The target is the acyl-coenzyme A thioesterase THEM4 from Carboxydothermus.

Target sequence: MNEEEKSPNYCFACGKDNPYGLKLEFSYINDEAVAEFTARPEHQGYNGVMHGGLIATLLDEAMAQWLSFNGVRAVTAEMSIKFKKPVPIGVPLTVKGKMIYKKRKIYEMEGYVFGPEEQILAFAVAKFWQTEGEK

Starting nanobody, numbered sequentially along the chain: QVQLVESGGGLVQAGGSLRLSCAASGSISDFDILGWYRQAPGKQREVVATSLDSGNAMYADSVKGRFTISRDNDKNTVDLQMNNLKPEDTADYYCRAVELTYSSGILEYWGQGTQVTVSS

Co-folded model of the target and the binder:
């Protein structure tokens, strides 16, 4: 990728220069994209619980980061989310993304938000469309 | 450990219907993600349908409107109703189940497959 096609530093999810962003930092471990995250009060939706849309952002970014680690540029085409349990503000989370299957330019991805003691709080299945691999 | 066994495959003429079933050795209610995949000879395995624990389902574009994934609590199965079958649906069909009760140990199970052949 040329320098103009690098991920923007202003990405709400992972951009280091976005003053209001989540600043997620992912590592690639055992074929999974993994980040630690603790929601702050400004991320809440209702009564000290993380906003559902921001939970979706965690899931989407985890899946996108897996693709990025594997050299795939892609956009989210479809995502289905299960909110199993509330995600409390101030509680350490582990966010993971992995690829399940690829057919041509479509990647089937899964994402997960785990709380303390490895409790599953939310998960998603998504389709990503590869936009361009190389020029 | 959990075992998944597919059944219901066979030979059918184009335009026909088949119902695949995947029986689990444990309760299907223990799984957060259930799905059907297929692999035609010489091709990569592809997703057909995925059912989330909430009952939401996602389908491959090639099967939307023709295939329906469902959970049958009475039979303890996840089923794939396949209508208006086409020769390009010919493949081995595999059941997948995922239990998300472990954080770093996402528990994934696959069946052995059932063959579907659609004659033109």
């Amino acid at each position: 990728m040329n320098e103009e096609e690098k991920s923007p530093n202003y990405c709400f999810a992972c951009g280091k220069d976005n003053p209001y962003g989540l600043k997620l930092e992912f590592s690639y471990i055992n074929d999974e994209a993994v980040a630690e995250f603790t929601a702050r009060p400004e991320h809440q939706g209702y009564n000290g619980v993380m906003h559902g849309g921001l939970i979706a952002t965690l899931l989407d970014e985890a899946m996108a980061q897996w693709l990025s680690f594997n050299g795939v540029r892609a956009v989210t085409a479809e995502m289905s989310i299960k909110f199993k349990k509330p995600v409390p503000i101030g509680v350490p989370l582990t966010v993971k993304g992995k690829m399940i299957y690829k057919k041509r330019k479509i990647y089937e991805m899964e994402g997960y938000v785990f709380g303390p003691e490895e409790q599953i709080l939310a998960f998603a299945v998504a389709k990503f469309w590869q936009t361009e691999g190389e020029k | 450990q959990v075992q998944l066994v597919e059944s219901g495959g066979g030979l059918v003429q184009a335009g026909g219907s088949l119902r695949l079933s995947c029986a689990a050795s444990g309760s299907i209610s223990d799984f957060d993600i259930l799905g059907w995949y297929r692999q035609a000879p010489g091709k990569q395995r592809e997703v057909v349908a995925t059912s989330l624990d909430s009952g939401n389902a996602m389908y491959a574009d090639s099967v939307k409107g023709r295939f329906t994934i469902s959970r049958d609590n009475d039979k303890n199965t996840v089923d794939l109703q396949m209508n208006n079958l086409k020769p390009e649906d010919t493949a081995d069909y595999y059941c997948r189940a995922v239990e998300l009760t472990y954080s770093s140990g996402i528990l994934e199970y696959w069946g052995q497959g059932t063959q579907v052949t659609v004659s033109s």

Every structure and effect on binding here is a prediction model's best guess, and none has been measured.

What happens with aspartate in place of the nanobody's Met58? This CDR2 methionine lies against the target's Glu78, Met79, Ser80, Val125, Ala126 and Lys127.

Prediction: The swap is expected to weaken binding, and the model cannot settle on how the mutant sits. A short, charged side chain probably covers this patch poorly and may be repelled by Glu78. The starting design remains the baseline.

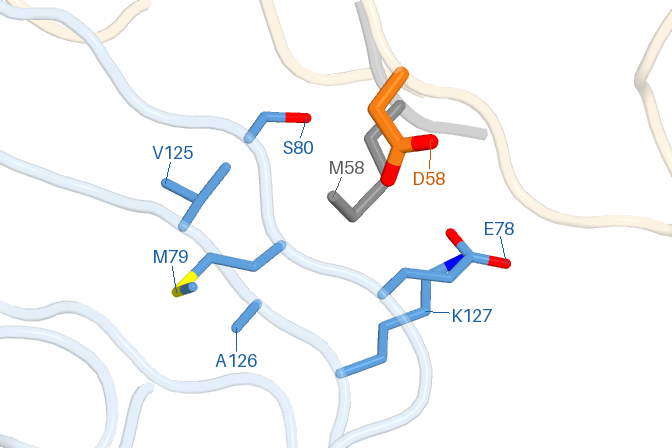
Aspartate (orange) in place of Met58 (gray), with target residues in blue, including Glu78, Val125 and Lys127. Here and below, any dashes link polar atoms that lie close in one sampled model; the text goes by what most predictions agree on, which may be fewer bonds.

How does glutamine fare in place of Asp32? The CDR1 aspartate forms a salt bridge with the target's Lys84 and rests against its Phe123.

Prediction: Modelled binding stays about the same, so the baseline keeps aspartate. Glutamine still meets Phe123, but the salt bridge goes, as does the contact between the nanobody's Ser54 and the target's Lys82. The charge here seems dispensable.

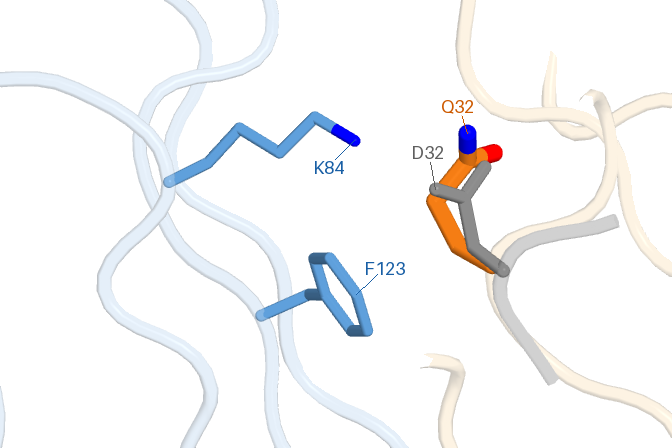
Glutamine in place of Asp32, beside the target's Lys84 and Phe123.

What about tyrosine in place of that same Asp32, next to the target's Lys84 and Phe123?

Prediction: This mutant is predicted to weaken binding, and it has no reliable bound arrangement. Since neutral glutamine is tolerated, the bulky ring is a likelier cause than the missing charge.

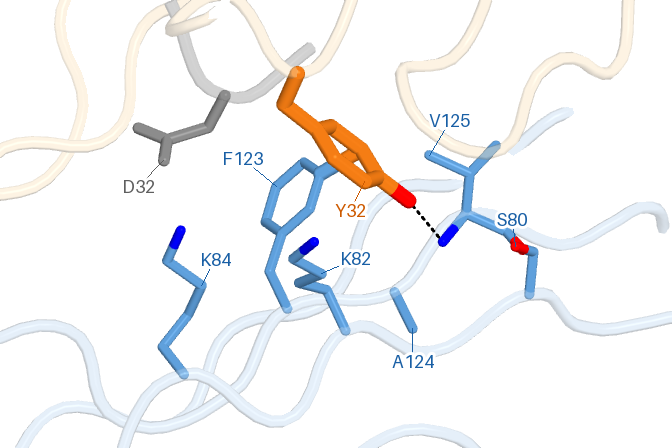
Tyrosine in place of Asp32, with target residues including Lys82, Lys84 and Phe123.

What does valine do in place of Ser54, a CDR2 residue that touches the target's Lys82?

Prediction: Valine is predicted to strengthen binding, and this mutant becomes the baseline. The new side chain makes no consistent target contact, but the nanobody's nearby Leu52 now reaches the target's Ala124. The benefit may be indirect, with branched valine shaping the loop so that its neighbor fits better.

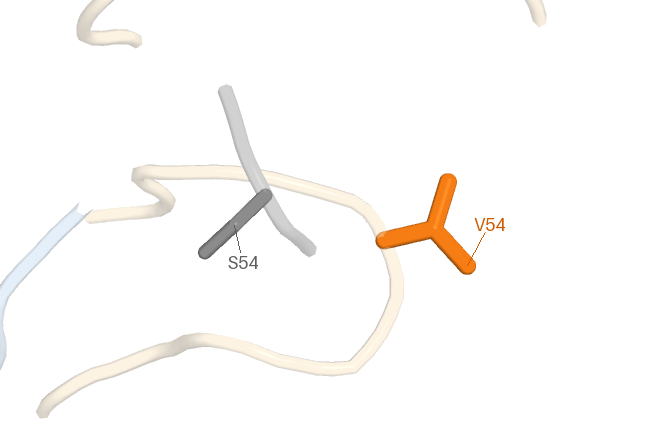
Valine in place of Ser54, with the earlier nanobody overlaid on the mutant's pose.

And valine in place of Ile106? This CDR3 isoleucine leans on the target's Tyr112.

Prediction: Binding is predicted to weaken sharply, so isoleucine stays. Valine still touches Tyr112, and the nanobody's Asn56 even gains a hydrogen bond to the target's Ser80. The shorter side chain may fit less snugly, but the contacts do not explain so large a loss.

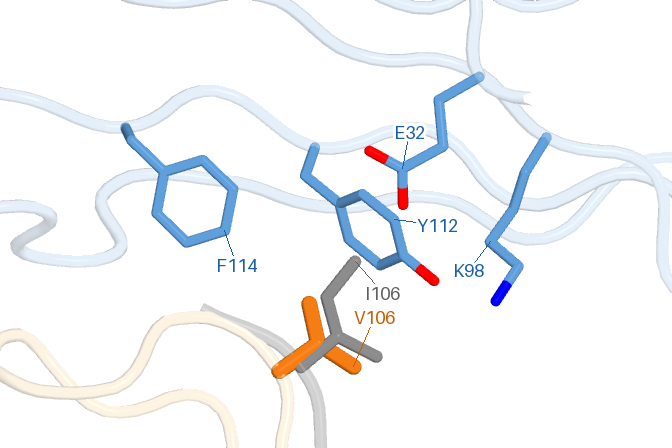
Valine in place of Ile106, with target residues including Tyr112 and Phe114.

What follows from proline in place of Asp53? In the baseline, this CDR2 aspartate lies against the target's Lys82 and forms a salt bridge with it.

Prediction: The swap greatly weakens computed binding and leaves the nanobody's placement uncertain. Proline cannot pair with lysine, and its ring restricts the backbone right beside Leu52. Either effect could be responsible.

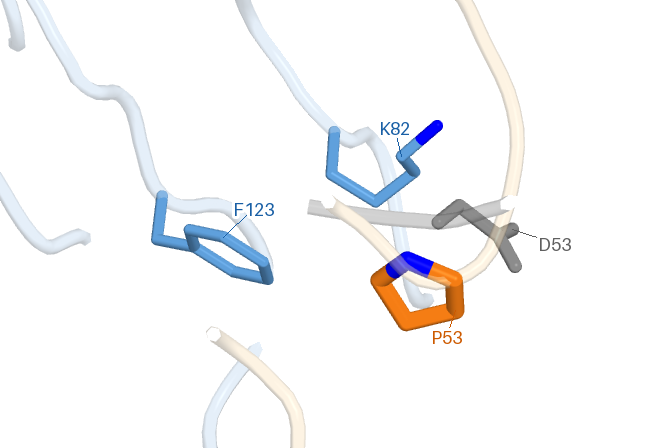
Proline in place of Asp53, near the target's Lys82 and Phe123.

How about methionine in place of Tyr59, a CDR2 residue whose backbone hydrogen-bonds to the target's Lys127?

Prediction: Methionine is predicted to weaken binding severely, with no dependable pose. It could in principle make the same backbone bond, so the contacts alone offer no explanation. Perhaps the tyrosine ring helps hold this stretch of the nanobody in position.

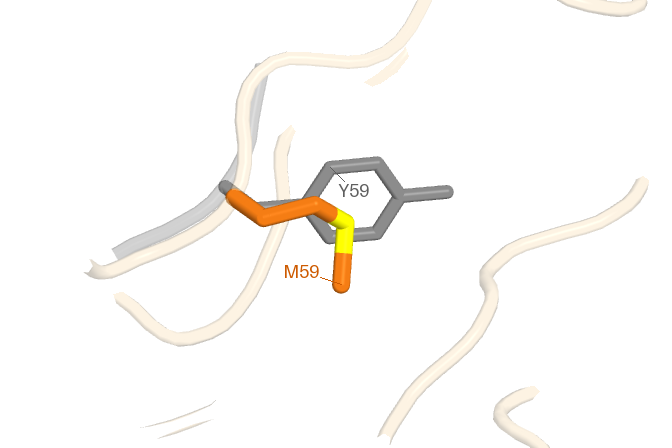
Methionine in place of the nanobody's Tyr59.

What changes with asparagine in place of Thr101? This CDR3 threonine only grazes the target's Glu118.

Prediction: Expected binding is essentially unchanged, and the baseline keeps threonine. Asparagine brushes the target's Phe114 and Glu118, apparently too lightly for an exchange of small polar side chains to matter.

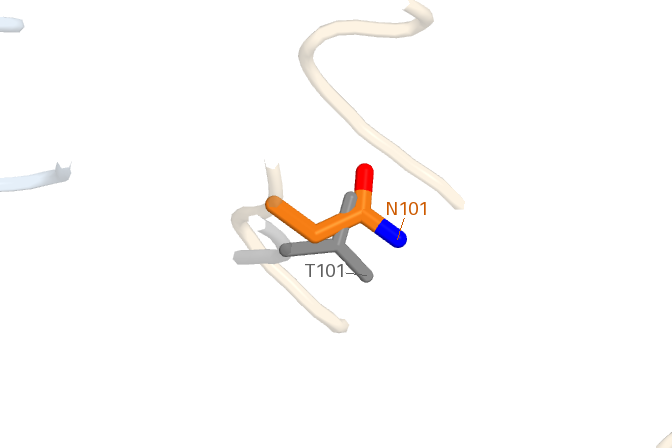
Asparagine in place of the nanobody's Thr101.

What is the effect of lysine in place of Arg96? This CDR3 arginine rests on the target's Ile100 and forms a salt bridge with its Glu110.

Prediction: Modelled binding weakens a great deal, and no convincing complex emerges. Lysine keeps the positive charge, which suggests that the site depends on arginine's longer reach or on its flat, hydrogen-bonding guanidinium group.

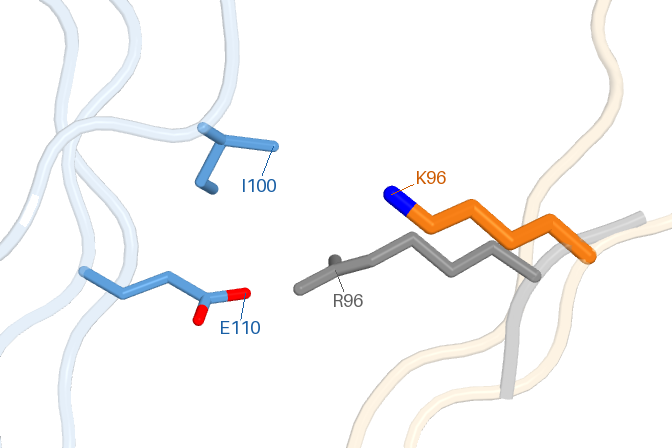
Lysine in place of Arg96, with the target's Ile100 and Glu110.

And glutamine in place of Arg96, facing the same target residues, Ile100 and Glu110?

Prediction: Glutamine, too, is predicted to weaken binding drastically, again without a trustworthy pose. It can donate hydrogen bonds but is shorter and neutral. Taken with lysine, it suggests that arginine's charge and shape work together here.

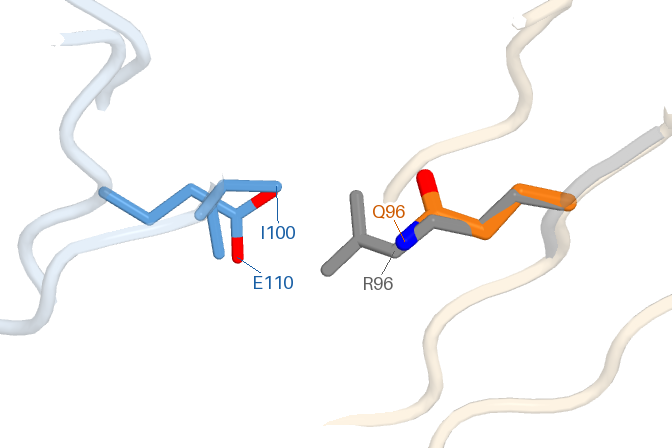
Glutamine in place of Arg96, overlaid on the baseline's pose, with the target's Ile100 and Glu110.

What comes of serine in place of Tyr102, a CDR3 residue that sits against the target's Glu117?

Prediction: Binding is predicted to strengthen, and Ser102 joins Val54 in the baseline. Serine gives up the Glu117 contact and just skims the target's Glu118. A small side chain may let CDR3 settle more comfortably beside this acidic stretch.

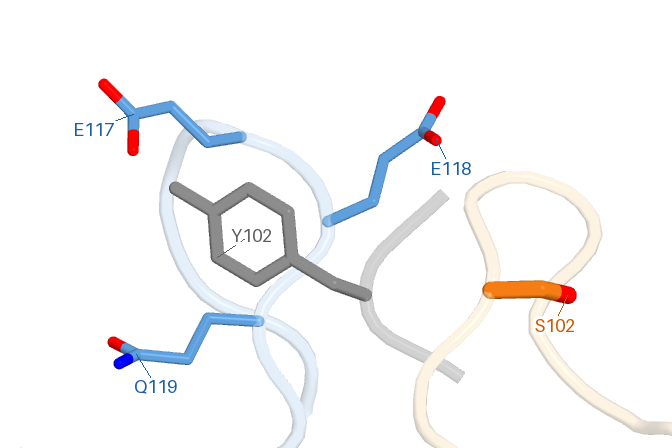
Serine in place of Tyr102, beside the target's Glu117, Glu118 and Gln119.

How does arginine do in place of Asn56? This CDR2 asparagine hydrogen-bonds to the backbone of the target's Ile81.

Prediction: The swap is expected to weaken binding and is dropped. Arginine keeps that bond and adds another to the target's Ser80. The nanobody's Thr50 also meets the target's Val125, while its Asp61 no longer sits near the like-charged target Glu78. These changes look favorable and do not explain the result, though ordering a long, flexible side chain may carry a cost.

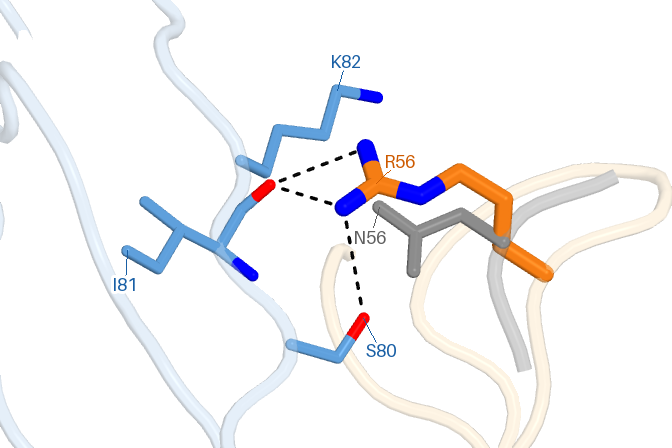
Arginine in place of Asn56, with the target's Ser80, Ile81 and Lys82.

What about leucine in place of Thr101, which has no consistent target contact in the current baseline?

Prediction: Leucine strengthens predicted binding and is carried forward with Val54 and Ser102. It only brushes the target's Glu118, but the nanobody's Ser103 gains a backbone hydrogen bond to that residue. Meanwhile, framework Tyr37 loses touch with the target's Ile100. Leucine plausibly helps by adjusting how CDR3 lies.

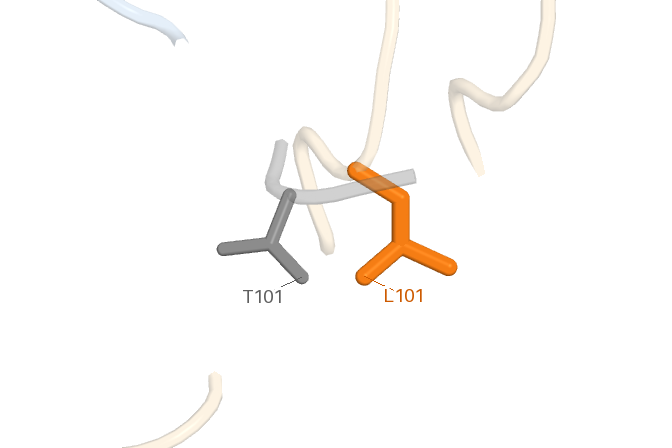
Leucine in place of the nanobody's Thr101.

What happens with phenylalanine in place of Leu52? This CDR2 leucine nestles among the target's Ser80, Ile81, Lys82, Phe123, Ala124 and Val125.

Prediction: Computed binding weakens dramatically, and the model can no longer place the nanobody with confidence. Both side chains are hydrophobic, so the likely problem is shape: a larger, rigid ring may not fit where leucine meets these strands.

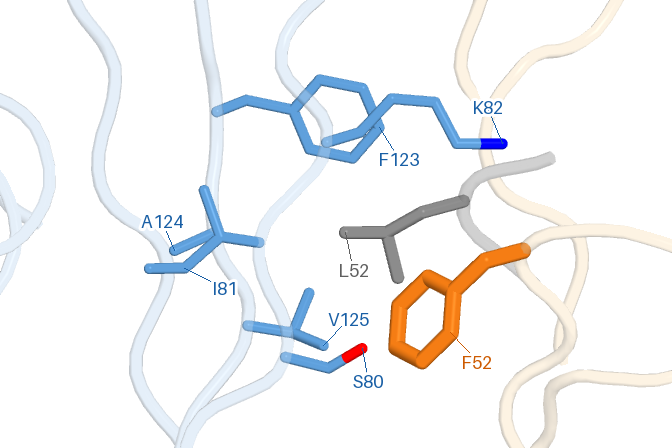
Phenylalanine in place of Leu52, among target residues including Ile81, Phe123 and Val125.

What does lysine do in place of Ser102, which now rests against the target's Glu118?

Prediction: Despite the opposite charges, lysine is predicted to weaken binding. It touches Glu118 without forming a salt bridge. Next door, the nanobody's Ser103 loses its backbone hydrogen bond to the target's Lys96, its contact with Phe114 and its side-chain hydrogen bond to Glu118. Like tyrosine, lysine may be too large for the loop to sit well.

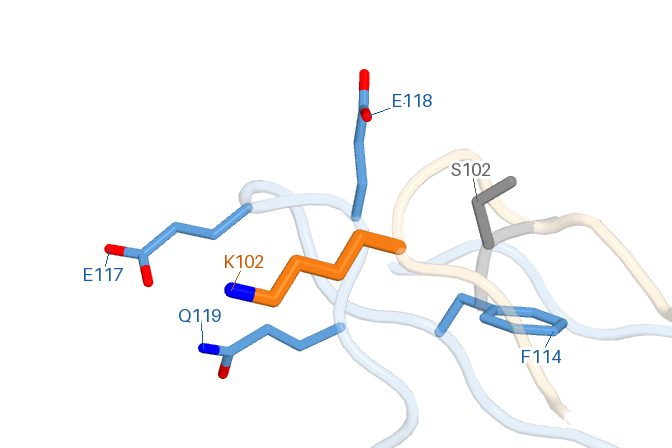
Lysine in place of Ser102, with target residues including Phe114, Glu117 and Glu118.

How does methionine compare in place of Leu101, which lightly touches the target's Glu118?

Prediction: Binding is expected to weaken, so leucine stays. Methionine makes the same glancing contact, which leaves the difference unexplained. Leucine's combination of bulk and branching may support the loop better than flexible methionine or the smaller, polar threonine and asparagine.

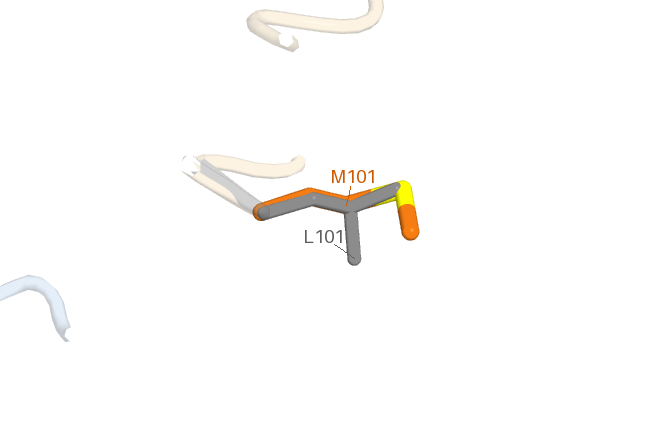
Methionine in place of the nanobody's Leu101.

The best design overall carries valine in place of Ser54, leucine in place of Thr101 and serine in place of Tyr102. Together these swaps are predicted to strengthen binding greatly over the start, and the interface is modelled with confidence.

Final sequence: QVQLVESGGGLVQAGGSLRLSCAASGSISDFDILGWYRQAPGKQREVVATSLDVGNAMYADSVKGRFTISRDNDKNTVDLQMNNLKPEDTADYYCRAVELLSSSGILEYWGQGTQVTVSS

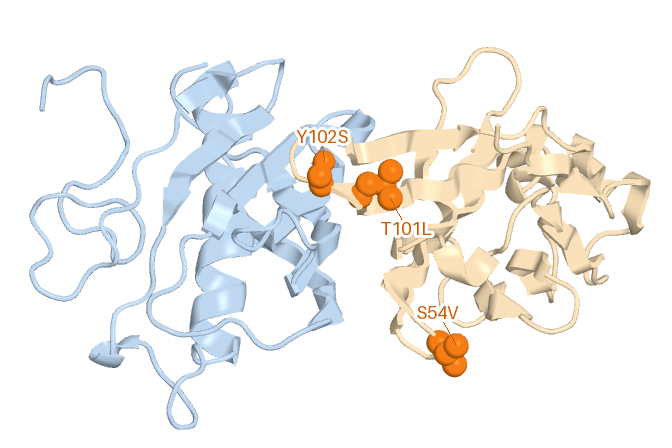
The final complex, with the target in pale blue, the nanobody in pale orange and the swapped side chains as orange spheres.

For this target, the predictions favor closely fitting hydrophobic side chains across its exposed strands: the nanobody's Leu52 against the target's Phe123 and Val125, Met58 across the patch around Val125 and Ala126, and Ile106 on Tyr112 and Phe114. Around these they favor specific polar partners, with arginine at nanobody position 96 for the target's Glu110, aspartate at 53 for Lys82 and asparagine at 56 for the Ile81 backbone. The nanobody's Tyr59 is also worth keeping, while position 32 accepts aspartate or glutamine.

The predicted gains come from the edges of the interface, where the nanobody's Val54, Leu101 and small Ser102 seem to help its loops settle, in an arrangement that lets Ser103 hydrogen-bond to the target's Lys96 and Glu118. On the nanobody, the predictions argue against aromatic rings at 32 or 52, proline at 53, arginine at 56, aspartate at 58 and large side chains at 102. They also discourage some mild-looking swaps: lysine at 96, methionine at 101 and valine at 106 each keep the general chemistry, yet weaken modelled binding.